Mutating a minibinder against a DUF1320 protein

The target is a DUF1320 domain-containing protein from Paenibacillaceae.

Target sequence: MANKILTTETYHEEVRGRLGVTEDVISNVDIDALSVLPIAEAKVIADVPDYAELVDDDRNYVYAAAVNMVAAILAPSMTARIAKSKKDFDFSIENQVVDWRARGIQLVDDAYALIDLISTVTPSADAPIFGVAGPTRFKERRRC

Starting binder: SKFTVAKRREVRKALRAAYGPGSYRVVDALRADPSEETVDRAFEARGYKDEEIKEYIKRRLRQ

Modelled complex:
Amino acid sequence: MANKILTTETYHEEVRGRLGVTEDVISNVDIDALSVLPIAEAKVIADVPDYAELVDDDRNYVYAAAVNMVAAILAPSMTARIAKSKKDFDFSIENQVVDWRARGIQLVDDAYALIDLISTVTPSADAPIFGVAGPTRFKERRRC
Amino acid sequence: SKFTVAKRREVRKALRAAYGPGSYRVVDALRADPSEETVDRAFEARGYKDEEIKEYIKRRLRQ
């Protein structure tokens, strides 16, 4: 099954980089699993249905969003995967305490922030800015 | 009514501005079940209390 977004020779290393691990913790097979890579791509495509038409920076944004979504799907399993890998003999970067639930949330937030930079969707004028008493941007004349 | 791509982006941007990290999970819940009850449950689960934003989201679901 062919990838829809993650088509470079480097995407496996980019996913591992988001998680700060090596191939012995997260293999290429783990990334390419039907429960991981196609699901991550489908989540991005649900919000970027025109992904195949994107060029320049927009294509880079959707690509990076997909890398983040793959890493986010893997993030909840990282405690178990690190425990399964070789430890004790190596100076191990994974000795750091990482809140993998929070990391997964951050990866998804970053993916949606990248998606929101894509210029092919016009922002809605009826999305107000919520807040307590103070000038609103909709009431300032300079926000034409 | 449908919870379209455009509505999801609008609602997600509003939620991120108000609540920051993890607020996208309200939108994810609404993708699975686009109902006003889901808005209430998602806000309660996350401790989000801003009634203006909650009502804005419910209005977008109705449109």

All structures and outcomes here are computed predictions, and none has been tested by experiment.

Step 1 mutates binder arginine 12 to phenylalanine and tyrosine 56 to phenylalanine. Arg12, in helix 1, forms salt bridges with target Asp47 and Asp116 and rests against target Tyr112; Tyr56, in helix 4, has no stable contact. The variant comes out far behind in the prediction and cannot be placed reliably, probably because a neutral ring cannot pair with the aspartates. The starting design remains the best design so far and the base for further mutations.

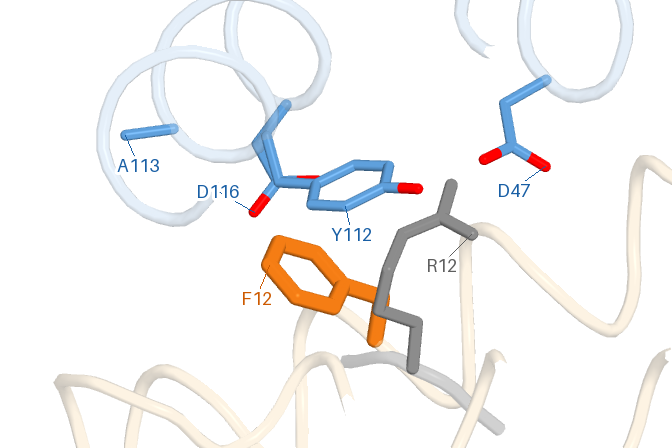
Arginine 12 to phenylalanine, with the old side chain in gray, the new one in orange, and target Asp47, Tyr112 and Asp116 in blue. Each close-up shows one of several predicted models, with close polar atoms joined by dashes; the text goes by what most predictions agree on, which may be fewer bonds.

Step 2 changes glycine 22 to methionine and isoleucine 53 to leucine. Gly22, in a loop, hydrogen bonds through its backbone to target Asp109, while Ile53 makes no lasting contact. Predicted affinity is much lower. The binder shifts, setting Met22 against target Ile105 and Leu53 against target Phe138. The loop may accommodate methionine poorly, but either mutation could be responsible.

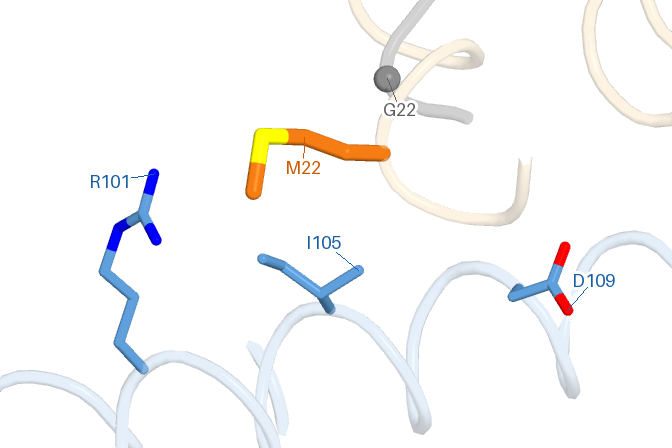
Glycine 22 to methionine, with target Arg101, Ile105 and Asp109.

Step 3 takes serine 23 to lysine and tyrosine 56 to methionine, neither previously in steady contact. The pair is expected to hurt binding. Lys23 only grazes target Asp109, Met56 finds no partner, and the repositioned binder loses the hydrogen bond from its Asp28 to target Tyr112. No single cause stands out.

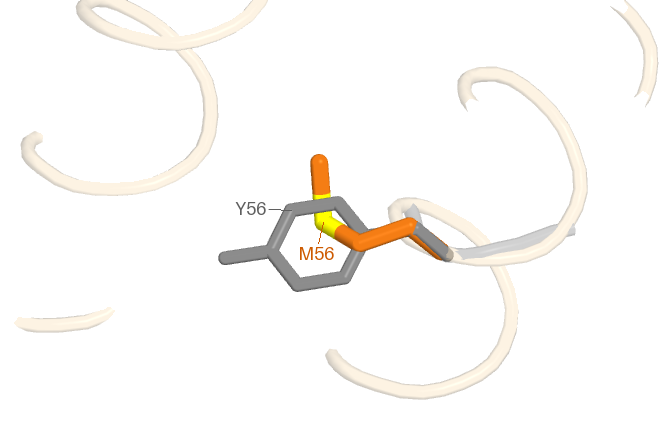
Tyrosine 56 to methionine, with the old binder overlaid on the new pose and no target residue near enough to draw.

Step 4 mutates arginine 9 to leucine and arginine 12 to alanine. Both arginines pair with target Asp116, and Arg12 also with target Asp47. The result is a large predicted loss, with no dependable pose. Stripping positive charge from helix 1 likely leaves this acidic patch poorly matched.

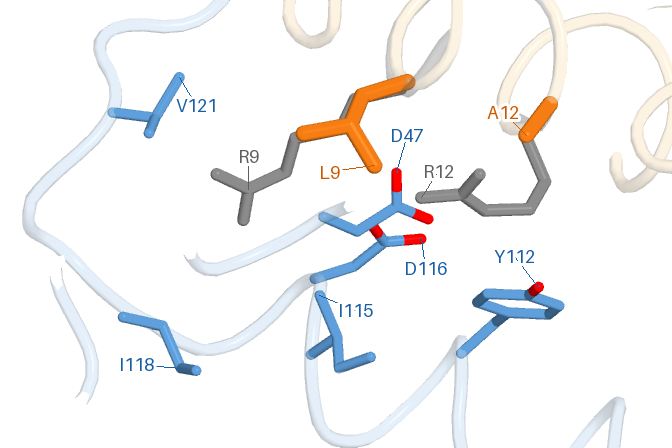
Arginine 9 to leucine and arginine 12 to alanine, overlaid on the earlier pose near target Asp47, Tyr112 and Asp116.

Step 5 changes arginine 31 to aspartate and arginine 60 to alanine. Arg31, in helix 2, lies against target Ala46; Arg60 has no regular partner. Predicted affinity is about unchanged, and neither mutation is kept. The new residues do not engage the target, and binder Asp28 loses its bond to target Tyr112, suggesting that the lost contacts are dispensable here.

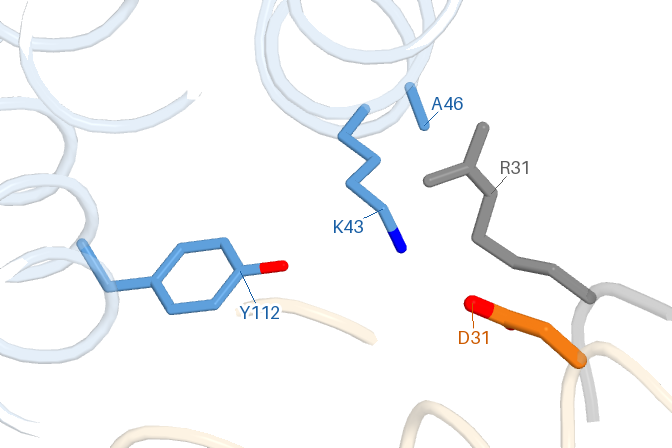
Arginine 31 to aspartate, with target Lys43, Ala46 and Tyr112.

Step 6 tries tyrosine 24 to alanine and arginine 60 to tryptophan. Tyr24, in helix 2, lies across target Ile105, Val108, Asp109 and Tyr112, whereas Arg60 is unengaged. This is predicted to weaken binding greatly, and the binder's placement becomes uncertain. A methyl group probably cannot cover the largely nonpolar surface beneath the ring.

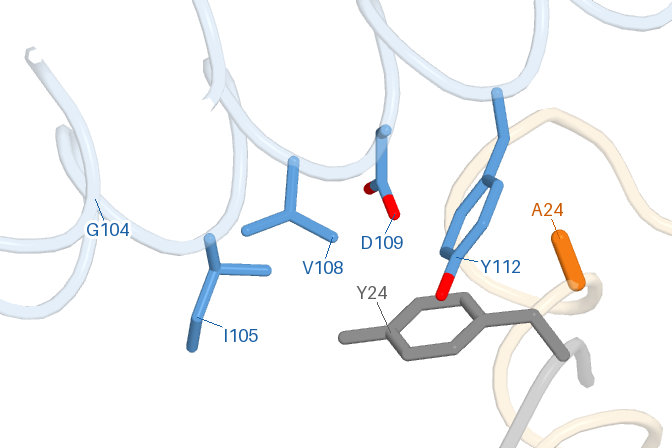
Tyrosine 24 to alanine, with target Ile105, Val108, Asp109 and Tyr112.

Step 7 mutates tyrosine 24 to valine, over that same patch, and the unengaged tyrosine 56 to aspartate. The prediction puts it far behind. In an altered pose, Val24 reaches only target Tyr112. Hydrophobicity without the ring's reach seems insufficient, although Asp56 may add to the cost.

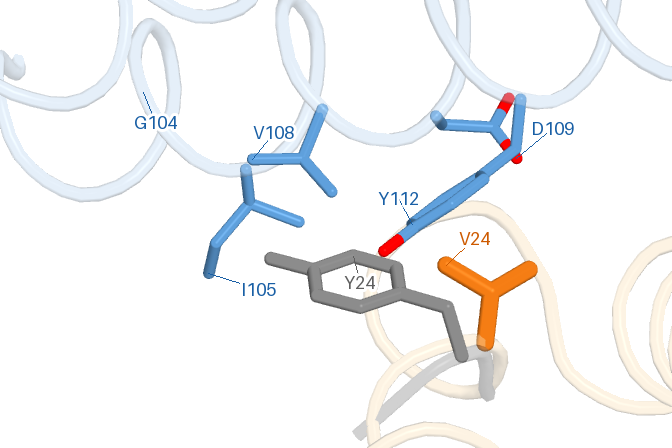
Tyrosine 24 to valine, with target Ile105, Val108, Asp109 and Tyr112.

Step 8 changes valine 5 to lysine and arginine 16 to valine, both in helix 1. Val5 sits against target Asp47, and Arg16 forms a salt bridge with target Asp116. Predicted affinity is far lower, and no trustworthy pose emerges. Valine cannot keep the salt bridge, a plausible cause that cannot be separated from the effect of Lys5.

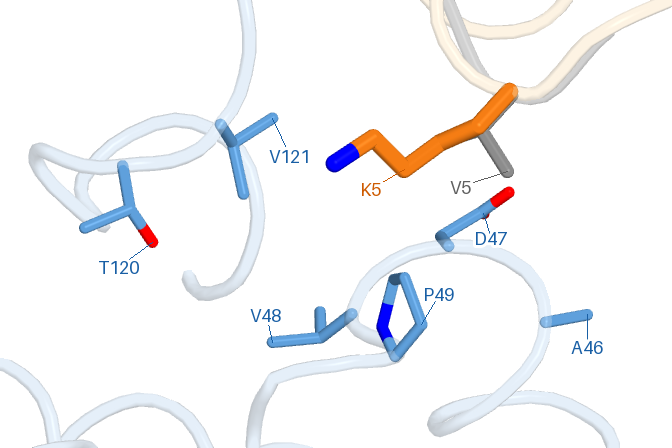
Valine 5 to lysine, with target Ala46, Asp47 and Pro49.

Step 9 takes proline 21 to asparagine and glutamate 37 to alanine. Pro21, in the loop, brushes target Ile105 and Asp109; Glu37, in helix 3, has no stable contact. The variant comes out ahead in the prediction and becomes the best design so far, carrying both mutations forward. Asn21 adds only a glancing contact with target Gln106, so the contacts do not explain the gain.

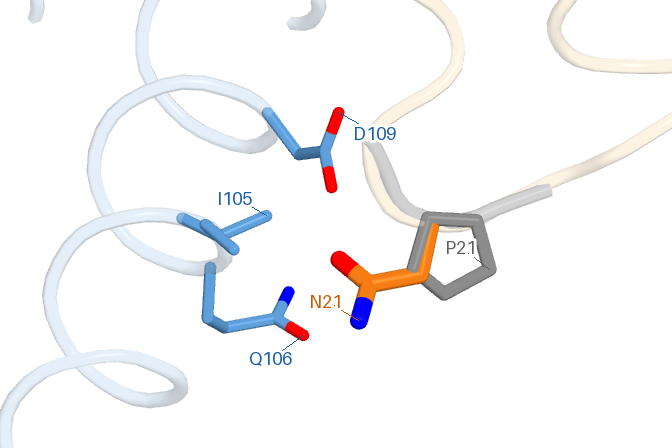
Proline 21 to asparagine, with the old binder overlaid on the new pose near target Ile105, Gln106 and Asp109.

Step 10 mutates arginine 12 to tyrosine and arginine 16 to histidine. These arginines share target Asp116, with Arg12 also reaching target Asp47 and Tyr112. The mutations are expected to hurt binding badly. The pose is unresolved, plausibly because neither tyrosine nor a mostly neutral histidine supplies the charge the aspartates favor.

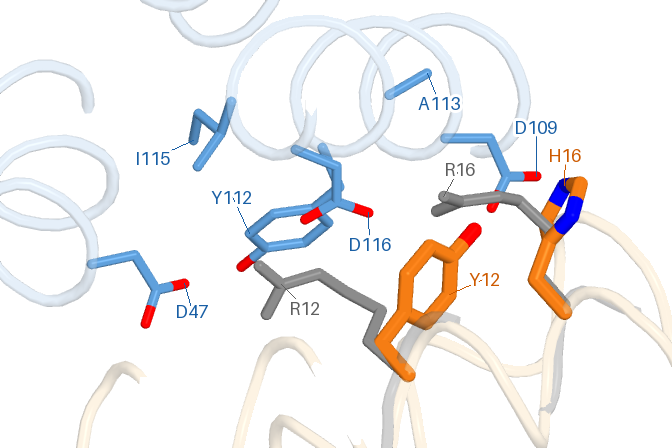
Arginine 12 to tyrosine and arginine 16 to histidine, overlaid on the earlier pose near target Asp47, Tyr112 and Asp116.

Step 11 changes serine 1 to asparagine and arginine 8 to lysine. Ser1 has no target partner, while Arg8 pairs with target Asp47 and hydrogen bonds to the backbone of target Ala46. A large predicted loss follows. Asn1 stays free, and Lys8 keeps the salt bridge but not the backbone bond. Arginine's broad guanidinium group may matter beyond its charge, though that mutation is not tested alone.

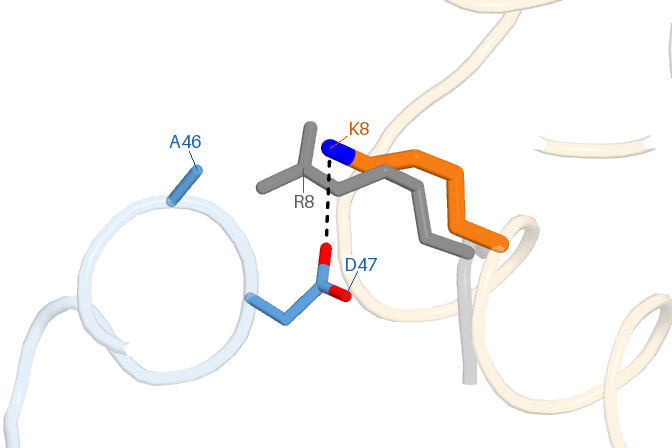
Arginine 8 to lysine, with target Ala46 and Asp47.

Step 12 tries lysine 13 to tyrosine and arginine 25 to valine. Lys13 leans on target Asp116, and Arg25 sits near the similarly charged target Arg101. Predicted affinity is lower. The binder moves, and neither new residue holds a contact. Losing a lysine beside the acidic patch may outweigh any relief from repulsion.

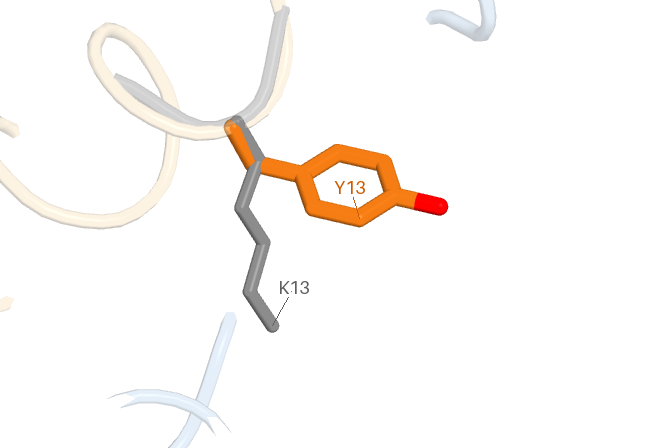
Lysine 13 to tyrosine, with the old binder overlaid on the new pose and no target residue within drawing range.

Step 13 mutates arginine 12 to isoleucine and arginine 59 to histidine. Arg12 links target Asp47 and Asp116; Arg59 has no persistent contact. This is predicted to weaken binding. Ile12 still meets target Tyr112, but its salt bridges are gone, as is the one from binder Arg9 to target Asp116. Nonpolar packing apparently replaces only part of what arginine does.

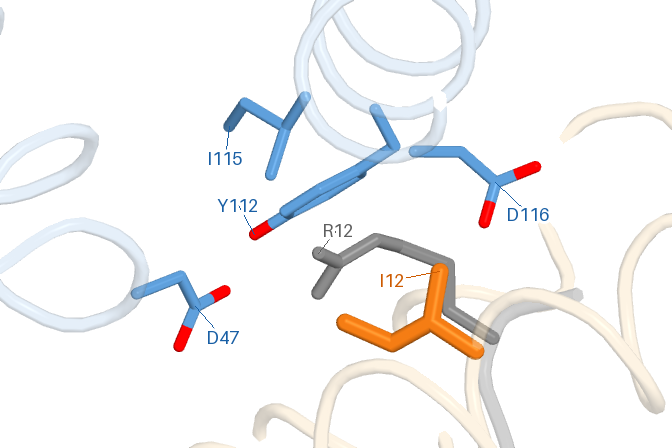
Arginine 12 to isoleucine, with target Asp47, Tyr112, Ile115 and Asp116.

Step 14 takes arginine 8 to histidine and arginine 12 to tyrosine, both originally paired with target Asp47. The design falls far behind in the prediction, without a credible pose. Loss of positive charge around that aspartate is again the likely reason.

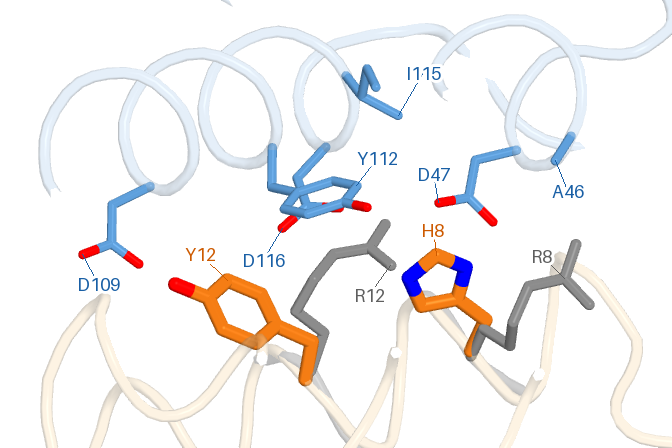
Arginine 8 to histidine and arginine 12 to tyrosine, overlaid on the earlier pose near target Ala46, Asp47 and Asp116.

Step 15 changes aspartate 28 to glutamate and tyrosine 56 to leucine. Asp28, in helix 2, hydrogen bonds to target Tyr112, and Tyr56 has no steady partner. The pair is predicted to strengthen binding, and both join the best design so far. In a shifted pose, Glu28 keeps the bond and also packs against Tyr112, while Leu56 meets target Ile129. Glutamate's extra methylene and the new hydrophobic contact could each contribute.

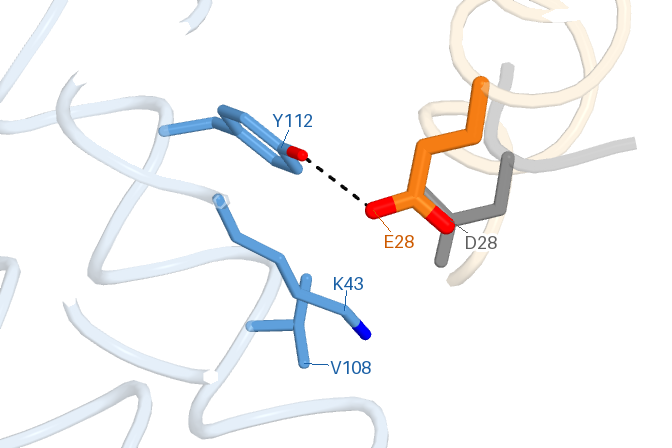
Aspartate 28 to glutamate, with target Lys43, Val108 and Tyr112.

Step 16 mutates glutamate 10 to arginine and tyrosine 19 to methionine, both in helix 1. Glu10 now rests on target Pro128, while Tyr19 has no consistent contact. Predicted affinity is much lower. The pose changes, and neither replacement engages the target. Losing the Pro128 contact may matter, as might altered packing within the binder.

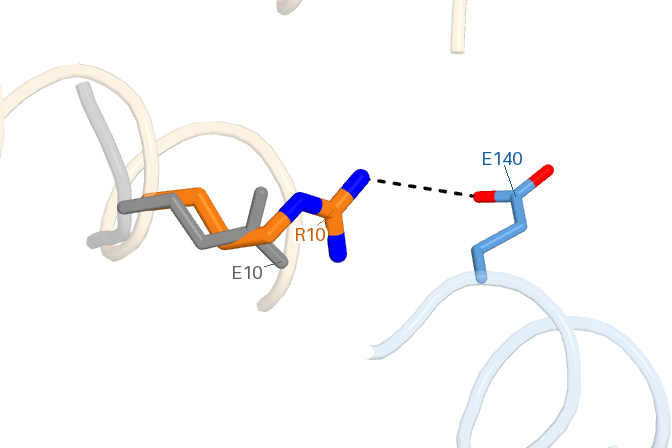
Glutamate 10 to arginine, with the old binder overlaid on the new pose near target Glu140.

Step 17 tries alanine 14 to isoleucine and glycine 22 to histidine. Ala14 is unengaged, and the Gly22 backbone bonds to target Asp109. The prediction is about level, so the pair is dropped. His22 only skims target Ile105, and binder Arg8 loses its bond to the target backbone. However, binder Arg16 gains a salt bridge to target Asp109, and binder Asn21 a hydrogen bond to target Gln106. These may compensate, so neither backbone bond appears indispensable.

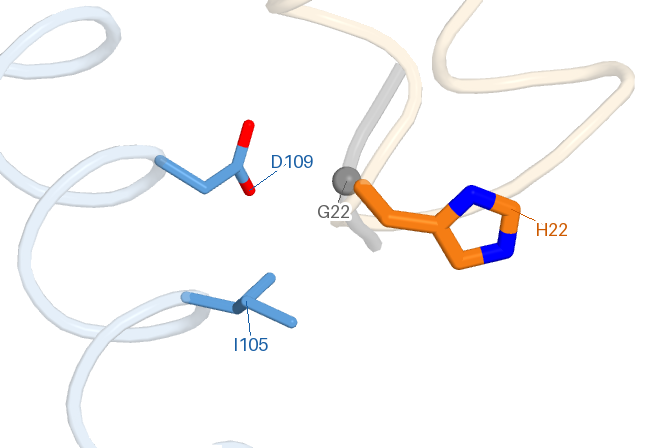
Glycine 22 to histidine, with target Ile105 and Asp109.

Step 18 changes asparagine 21 to phenylalanine and arginine 31 to leucine. Asn21 lightly contacts target Ile105, Gln106 and Asp109, and Arg31 just reaches target Ala46. Predicted binding stays much the same, and neither is kept. The binder shifts, with Phe21 against target Ala102, Ile105 and Gln106, Leu31 free, and its Glu28 paired with target Lys43. Why the added contacts bring no gain is unclear.

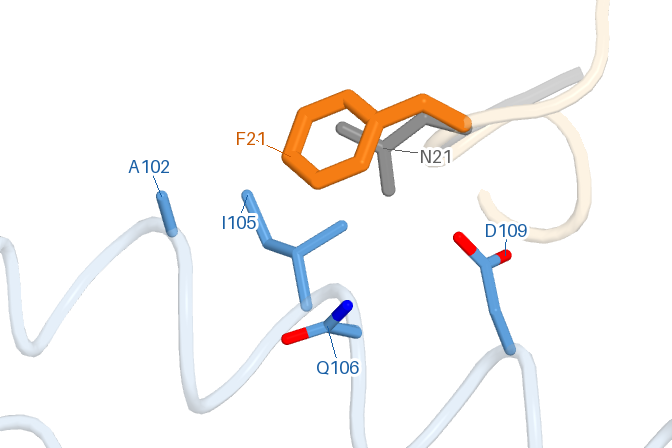
Asparagine 21 to phenylalanine, with target Ala102, Ile105, Gln106 and Asp109.

Step 19 mutates tyrosine 24 to serine and arginine 31 to lysine. Tyr24 covers target Val108, Asp109 and Tyr112, while Arg31 grazes target Ala46. The predicted loss is large, and the binder finds no reliable position. Since other changes at position 31 are tolerated, replacing the ring with a small polar group is the likelier cause.

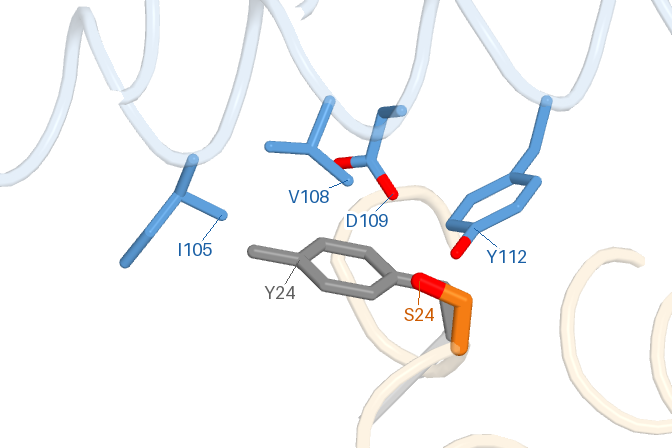
Tyrosine 24 to serine, overlaid on the earlier pose near target Ile105, Val108, Asp109 and Tyr112.

The best design overall comes from step 15 and is far ahead of the start in the prediction, with a confidently modelled interface. It carries proline 21 to asparagine, aspartate 28 to glutamate, glutamate 37 to alanine and tyrosine 56 to leucine.

Final binder: SKFTVAKRREVRKALRAAYGNGSYRVVEALRADPSEATVDRAFEARGYKDEEIKELIKRRLRQ

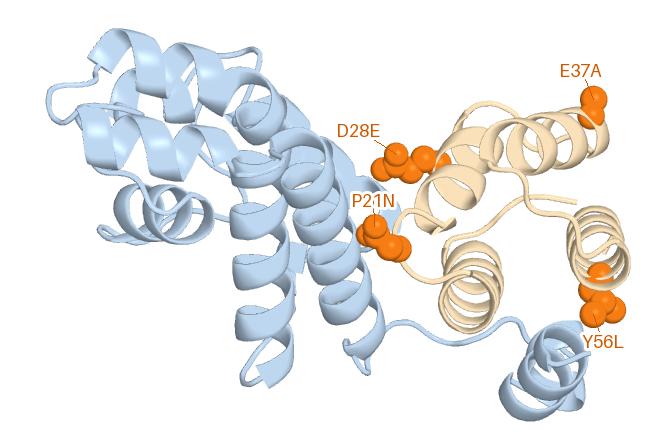
The final complex, with the target in pale blue, the binder in pale orange and side chains that differ from the start as orange spheres.

The predictions favor a binder whose helix 1 presents long, positive side chains to target Asp47 and Asp116, with Arg12 spanning the aspartates and Arg8 and Arg16 on either side. Binder Val5, Arg9, Glu10 and Lys13 add packing nearby. On helix 2, they favor a large aromatic residue, Tyr24, over target Val108, Asp109 and Tyr112. Binder Glu28 and Leu56, against target Tyr112 and Ile129 respectively, are favored as a pair, as are binder Asn21 and Ala37, while position 31 appears permissive. The changes to avoid, each tried alongside another mutation, are neutral replacements for the helix 1 arginines, lysine at position 8, and small side chains at position 24.